Changes to a minibinder against an Actinomycetota thioesterase domain-containing protein

The binder covers a surface of the thioesterase domain-containing protein from Actinomycetota where a β-strand with an exposed backbone edge runs beside a largely hydrophobic helix face. Loops bearing both charged and nonpolar side chains border the site. All structures and binding outcomes described here are computed predictions, and none has been measured.

Target sequence: MMTDQVSAEAINAMLRHEFPEISYRCAEIGDRRAIAAYEIAPIDLRPGGYVSGPTQFALADAALWFATFAALGRIEPMALTSDLSIRFLRPATGHDLRCSATIDILTHRRALGTCTVWSSEQPDMITAIAHGSYALPGDVR

Starting binder, 66 residues: SDRRTRRRFEFDSPDDPFGPFDFSKLLKKFADRLGPDARLESISLRFVRDPKTNRLKLIFEFLFDR

This is the structural model for those sequences.
Amino acid sequence: MMTDQVSAEAINAMLRHEFPEISYRCAEIGDRRAIAAYEIAPIDLRPGGYVSGPTQFALADAALWFATFAALGRIEPMALTSDLSIRFLRPATGHDLRCSATIDILTHRRALGTCTVWSSEQPDMITAIAHGSYALPGDVR
Amino acid sequence: SDRRTRRRFEFDSPDDPFGPFDFSKLLKKFADRLGPDARLESISLRFVRDPKTNRLKLIFEFLFDR
Repeated sequence: MMTDQVSAEAINAMLRHEFPEISYRCAEIGDRRAIAAYEIAPIDLRPGGYVSGPTQFALADAALWFATFAALGRIEPMALTSDLSIRFLRPATGHDLRCSATIDILTHRRALGTCTVWSSEQPDMITAIAHGSYALPGDVR
Repeated sequence: SDRRTRRRFEFDSPDDPFGPFDFSKLLKKFADRLGPDARLESISLRFVRDPKTNRLKLIFEFLFDR
């Protein structure tokens, strides 16, 4: 059986079981790469219907976490955000927010990557870019 | 330029953190305090080891323009 493979389905099963309060999901896993997805709720909107910056930040953090699993070849919930910076380029609208993350550098201590955010309503319009890293848990003995 | 403003918020990290942290709710609370006229340009987060206490601190910085 393929129970050791990192897949969107395996990540989402882990989320449902271990972190049931989490509202985002993994939509896709690739080679050192992932797409996170989030259904935008009214609480995420600023006046005028624009998606808030904090909502985009949280999705980028999730995407980078999932991409870290892809790069490691295993689901590692103990990998923790070390740093993340997001820059907002355009107002975001719509109801389905996506973020693609790619791991650019992987060491035994850290995964470093970059992200792009968009709304499914305007898939060609990047609303934000981000970069950051995940600290990997300590050595095995 | 004088119109860009930076706000920084610091928190003690949990002693035993694990799993995902949903930053959106926390950050929305602070972003709302910037006011309706603020145009948010960036958000950054980092963990910094406090050299006096050896505890992790969580630092968020907002860059915005009015």

In the starting model, E41, I43, L45 and F47 of the binder's second strand form backbone hydrogen bonds with target F88, I86, L84 and S82, respectively. The binder's first helix lies over target P54 and F57, and the preceding loop reaches target F19, W65 and L80. Each trial is made from, and compared with, the best design so far, called the parent. Residues belong to the binder unless marked as the target's.

Trial 1. F21Q is predicted to leave binding about the same. This loop phenylalanine only grazes target D61, while glutamine rests against target I22. An aromatic ring seems unnecessary here, but the new contact brings no clear benefit, and the starting design remains the parent.

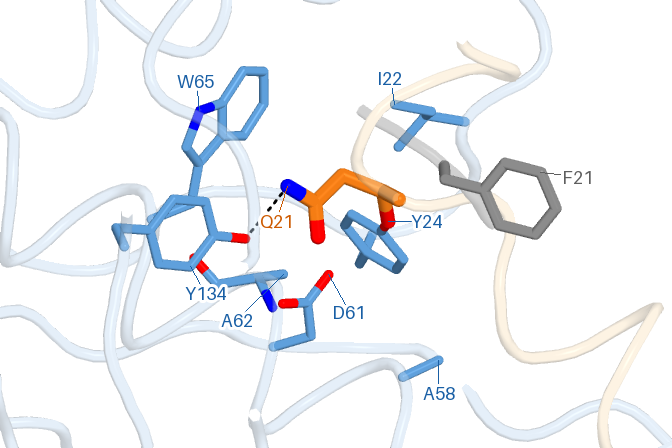
F21Q near target I22, D61 and W65, with the old side chain gray, the new one orange and target residues blue. These views use one predicted model apiece and draw its polar contacts as dashes; the discussion ignores those that don't recur across predictions.

Trial 2. I43L is predicted to diminish binding. From the second strand, isoleucine contacts target P54, F57, I86 and F88. Leucine keeps the backbone hydrogen bond but packs only against target F57, and F23 loses its contacts with target F57 and D61. Since the two side chains are isomers, shape probably matters here as well as hydrophobicity.

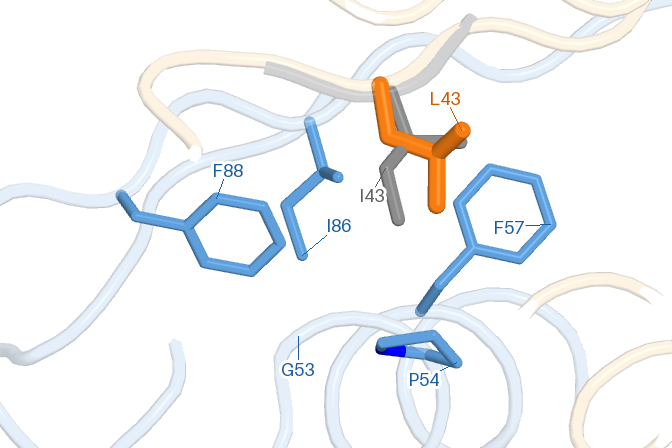
I43L among target P54, F57, I86 and F88.

Trial 3. With I43H, the design is far less likely to bind, by the model. No reliable bound arrangement emerges, so contacts cannot be compared. A flat, polar imidazole plausibly suits the nonpolar pocket much less well than isoleucine does.

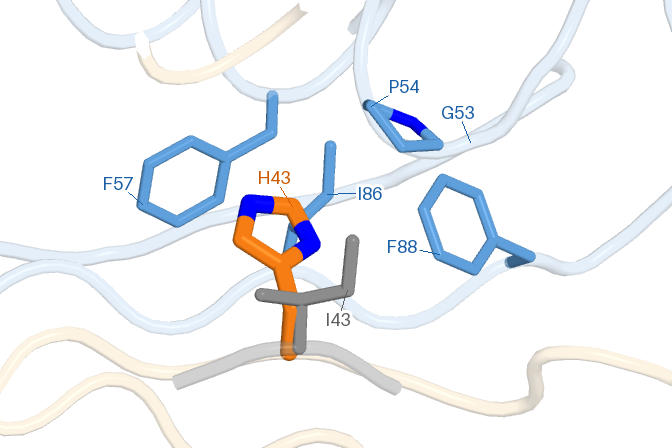
I43H, laid onto the parent's pose, with target P54, F57, I86 and F88.

Trial 4. E41I/S42G/L45M, all in the second strand, is predicted to be harmless but no improvement, and is not kept. Position 41 retains its backbone bond to target F88, and position 42 stays marginal to the interface. Methionine at 45 preserves the contact with target F57 and adds target T81. The strand pairing survives, which may explain the tolerance, although opposing effects could also cancel.

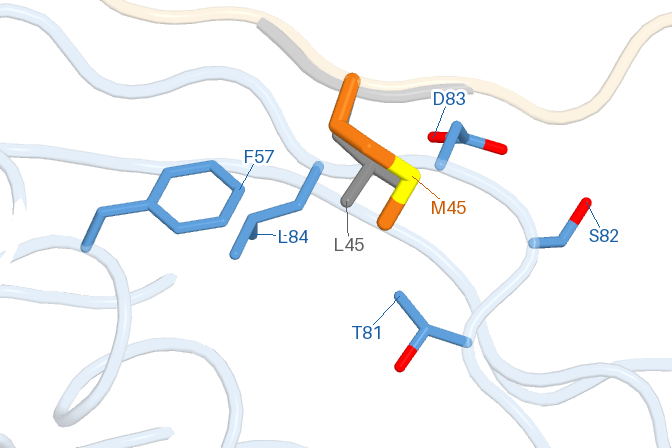
L45M beside target F57, T81 and L84.

Trial 5. F23A makes little difference to predicted binding. In the first helix, phenylalanine lies against target F57 and D61, whereas alanine has no lasting contact. New packing of F21 on target A62 and S24 on target A58 may compensate. The parent keeps F23.

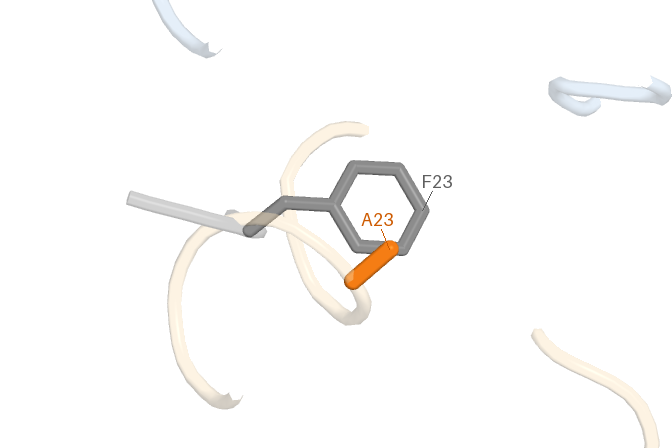
F23A, with the old binder laid onto the new pose.

Trial 6. L27H/K28R/A38Y is predicted to be harmful. In the first helix, histidine keeps leucine's contact with target P54 but loses target F57. Arginine touches target I43 in place of lysine's salt bridge to target D44, hydrogen bond to target T55 and packing on target P54. The loop tyrosine gains packing and a hydrogen bond with target R46. The helix losses probably outweigh that gain, though no single change is isolated.

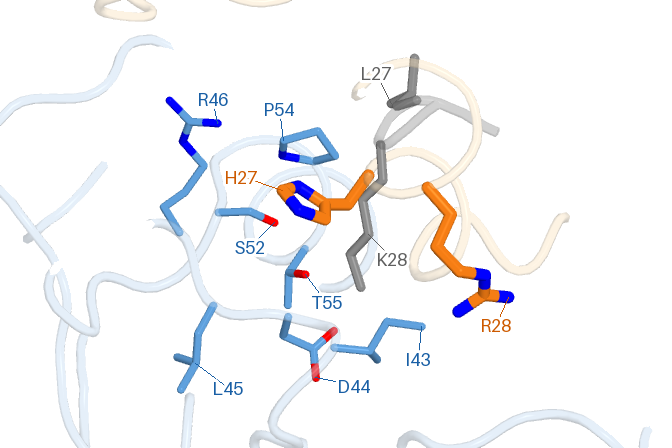
L27H and K28R near target I43, D44, P54 and T55.

Trial 7. G19T makes the design less likely to bind, by the model. The loop glycine forms a backbone hydrogen bond with target P77, which threonine exchanges for packing against target F19. P20 also loses target I22, and F23 loses target F57. A β-branched residue may force the loop into a less suitable shape.

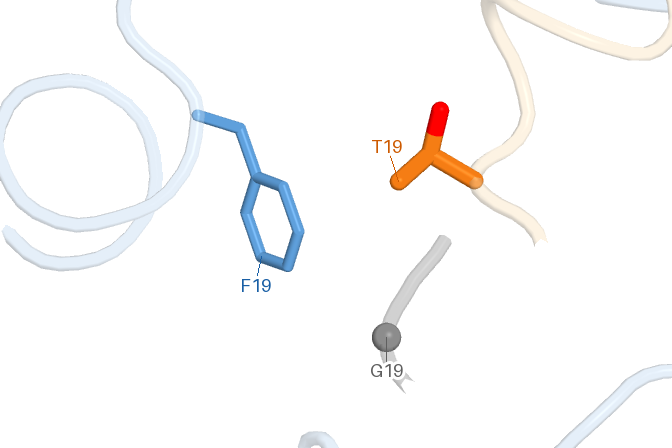
G19T beside target F19, with the old binder laid onto the new pose.

Trial 8. S24G is predicted to boost binding and is carried forward. Both residues merely brush target P54 and A58 from the first helix, and the gains lie elsewhere. F23 reaches target T81, I43 reaches target G53, and the P36 backbone hydrogen-bonds to target R46. Removing the serine side chain may let the binder settle more closely on the target helix.

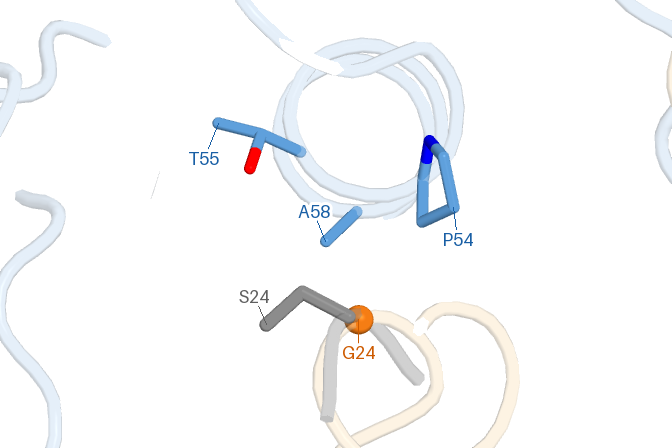
S24G opposite target P54, T55 and A58.

Trial 9. L40F is predicted to be helpful and joins S24G in the parent. Either side chain at this strand position lies against target F88, and I43 gives up its packing on target I86. Contact between two aromatic rings could be favorable, but no new partner accounts for the improvement.

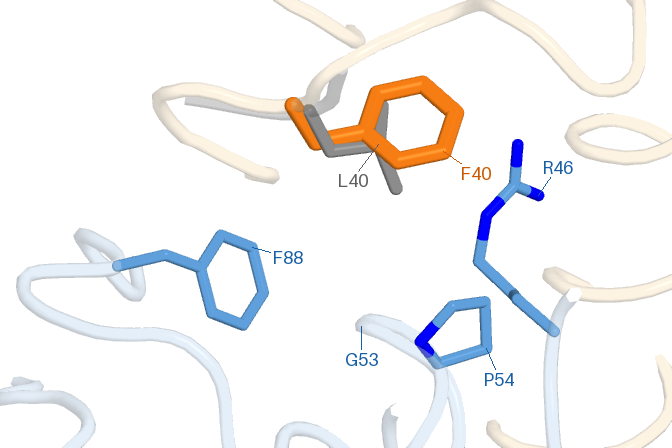
L40F with target R46, P54 and F88.

Trial 10. P20T/E41V/F47E is predicted to diminish binding. The loop proline contacts target F19, I22 and W65, of which threonine retains only W65. In the strand, valine adds packing on target R87, and glutamate at 47 keeps the backbone bond to target S82. Poorer coverage of the nonpolar patch or the new charge at 47 could be responsible, and the trial does not separate them.

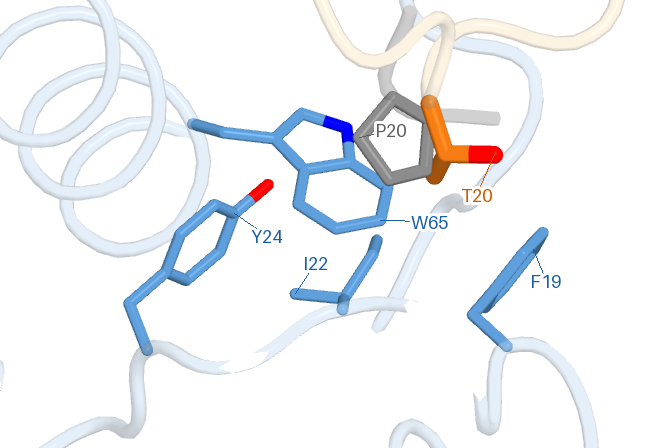
P20T near target F19, I22 and W65.

Trial 11. L45A is predicted to be harmless, without displacing the parent. Alanine, like leucine, touches target F57 and pairs its backbone with target L84. A methyl group appears sufficient at this strand position.

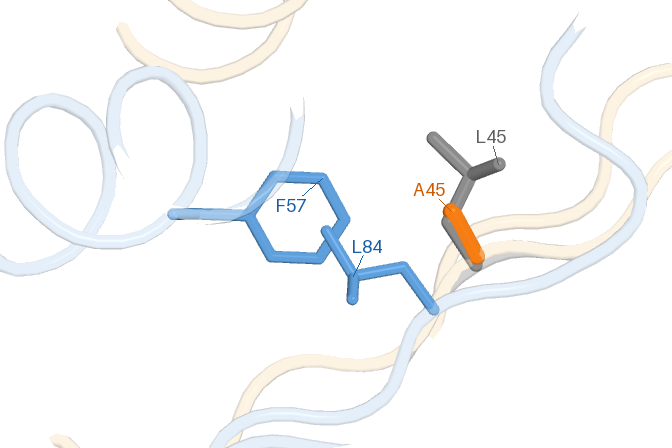
L45A beside target F57 and L84.

Trial 12. With E41W, the design is about as likely to bind as the parent, by the model, and E41 stays. Both residues hold target F88 through a backbone hydrogen bond, and the indole adds no packing. This probably explains why so different a side chain matters so little.

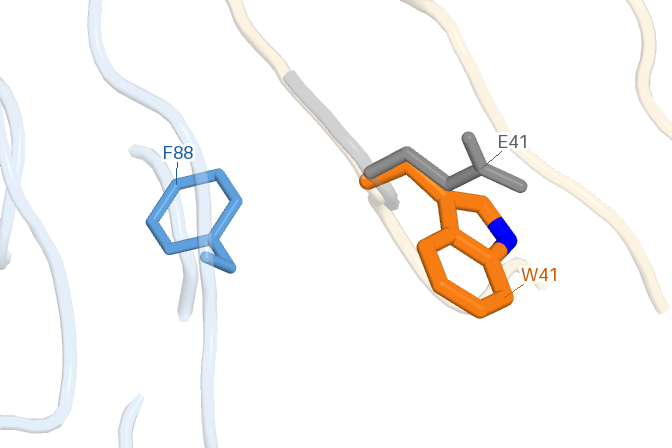
E41W beside target F88.

Trial 13. D16P/F21Q/R46E is predicted to boost binding, and all three changes enter the parent. Loop position 16 has no persistent target contact before or after, and Q21 only skims target Y24 and D61. Strand position 46 lies against target D83 as either arginine or glutamate. The contacts do not explain the gain, particularly with two acids now adjacent. Proline might stiffen the loop, but no change can be credited individually, and F21Q alone is neutral in trial 1.

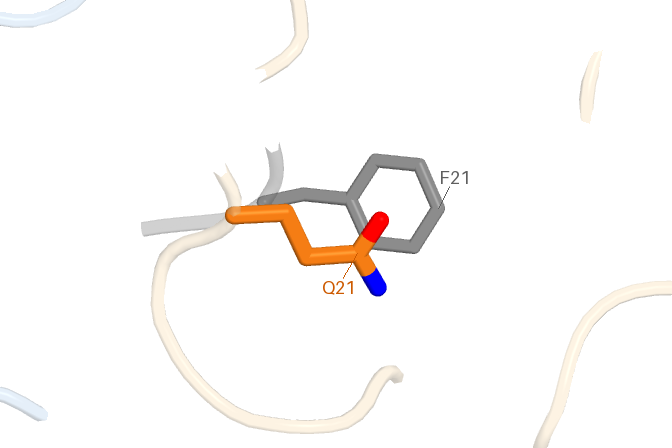
Close-up of F21Q.

Trial 14. F47M is predicted to be harmful. Methionine keeps the strand's backbone bond to target S82 and adds packing on that residue, while neighboring E46 loses target D83. The rigid aromatic ring may support this end of the strand better than a flexible chain does.

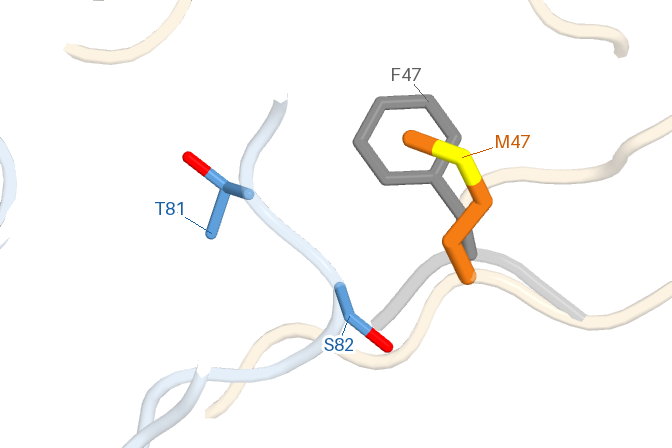
F47M beside target T81 and S82.

Trial 15. P14K/F40L/F47M leaves the design less likely to bind, by the model. Loop position 14 makes no stable contact in either form, and leucine at 40 still meets target F88. Methionine packs against target T81 and S82, but E46 again loses target D83, and the G35 backbone loses its hydrogen bond to target R46. Given trial 14, F47M is a likely contributor.

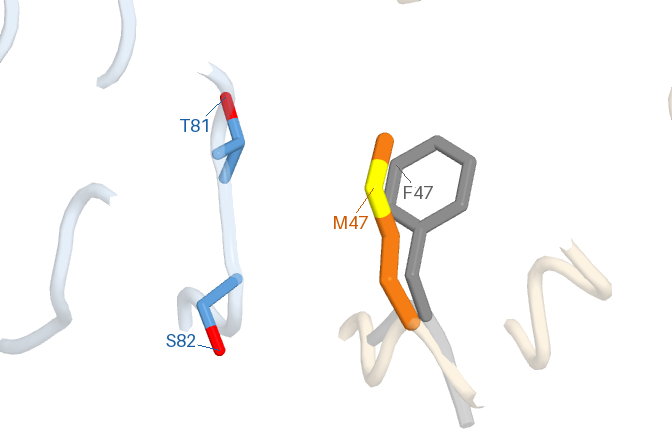
F47M with target T81 and S82.

Trial 16. L45M is predicted to diminish binding. Methionine retains leucine's contacts and extends to target T81 and D83. F47 gains packing on target S82, while P17 comes away from target L80. The longer chain may disturb the fit of the loop. The same change is tolerated in trial 4, so its cost seems to depend on the surrounding sequence.

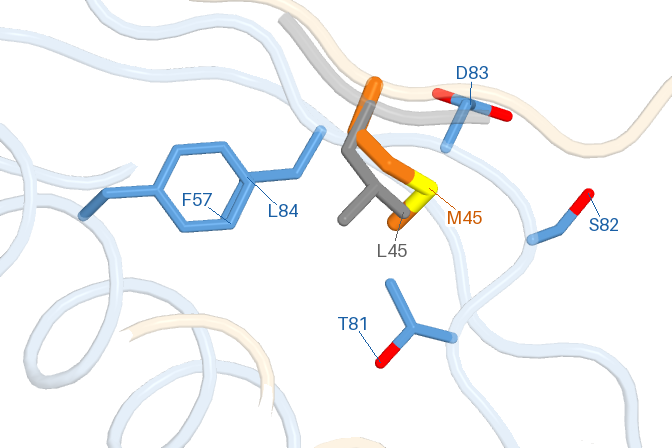
L45M among target F57, T81, D83 and L84.

Trial 17. G19R/F23K/I43M has no clear effect on predicted binding and is not kept. In the loop, glycine by now only grazes target L80, whereas arginine lies on target F19 and hydrogen-bonds to the backbone of target E18. In the helix, lysine loses target F57 but gains a salt bridge to target D61 and a hydrogen bond to target T81. Methionine at 43 also loses target F57 yet, unlike leucine in trial 2, retains target P54 and F88. The polar gains may offset the lost packing.

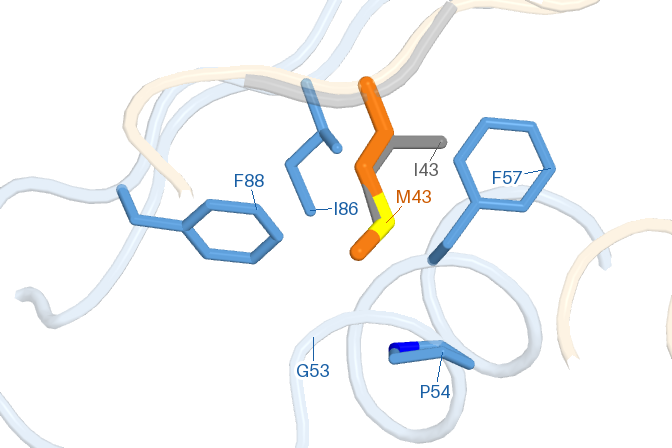
I43M among target G53, P54, F57 and F88.

Trial 18. The reversion F40L is predicted to be harmless, and the parent keeps F40. Leucine still contacts target F88, I43 regains packing on target I86, and G35 loses its bond to target R46. The advantage of phenylalanine in trial 9 thus appears to depend on context.

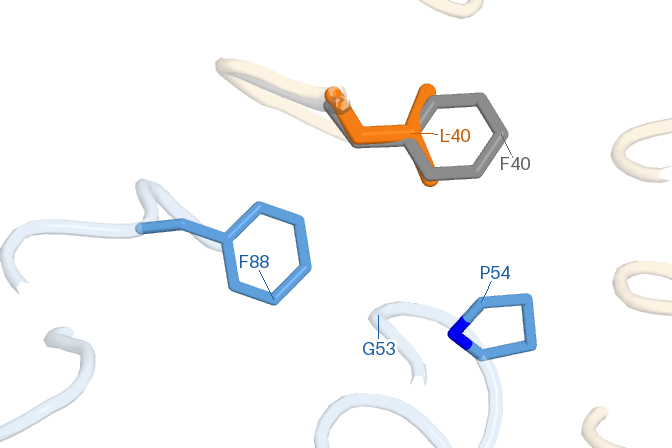
F40L near target G53, P54 and F88.

The best design is that of trial 13, carrying D16P/F21Q/S24G/L40F/R46E. By the model, it is far more likely to bind than the starting design, and its interface is predicted with confidence.

Final binder: SDRRTRRRFEFDSPDPPFGPQDFGKLLKKFADRLGPDARFESISLEFVRDPKTNRLKLIFEFLFDR

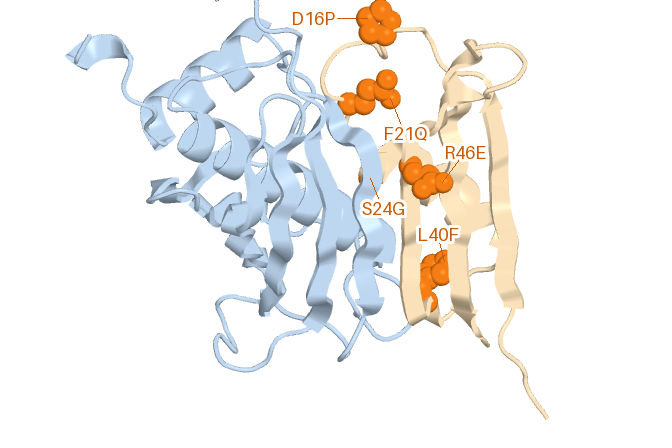
The final complex, with the target pale blue, the binder pale orange and side chains that differ from the start as orange spheres.

The predictions favor a binder that pairs a strand with target S82 to F88 through the backbone of positions 41, 43, 45 and 47. Isoleucine is the best residue tried at 43, filling the space between target P54, F57 and F88. Position 47 favors phenylalanine, 45 accepts leucine or alanine, and 41 tolerates very different side chains. At 40, phenylalanine matches or betters leucine against target F88.

Around that strand, the favored design places L27, K28 and A31 over target P54, glycine at 24 facing the target helix, and P20 against target F19 and W65. It holds target R46 with a salt bridge from D32 and backbone hydrogen bonds from G35, P36 and A38. The ring at 23 appears dispensable. The predictions argue against leucine and especially histidine at 43, threonine at 19, methionine at 47 and, in the final sequence, methionine at 45. They also suggest caution in replacing P20, L27 or K28, though these are changed only in combinations.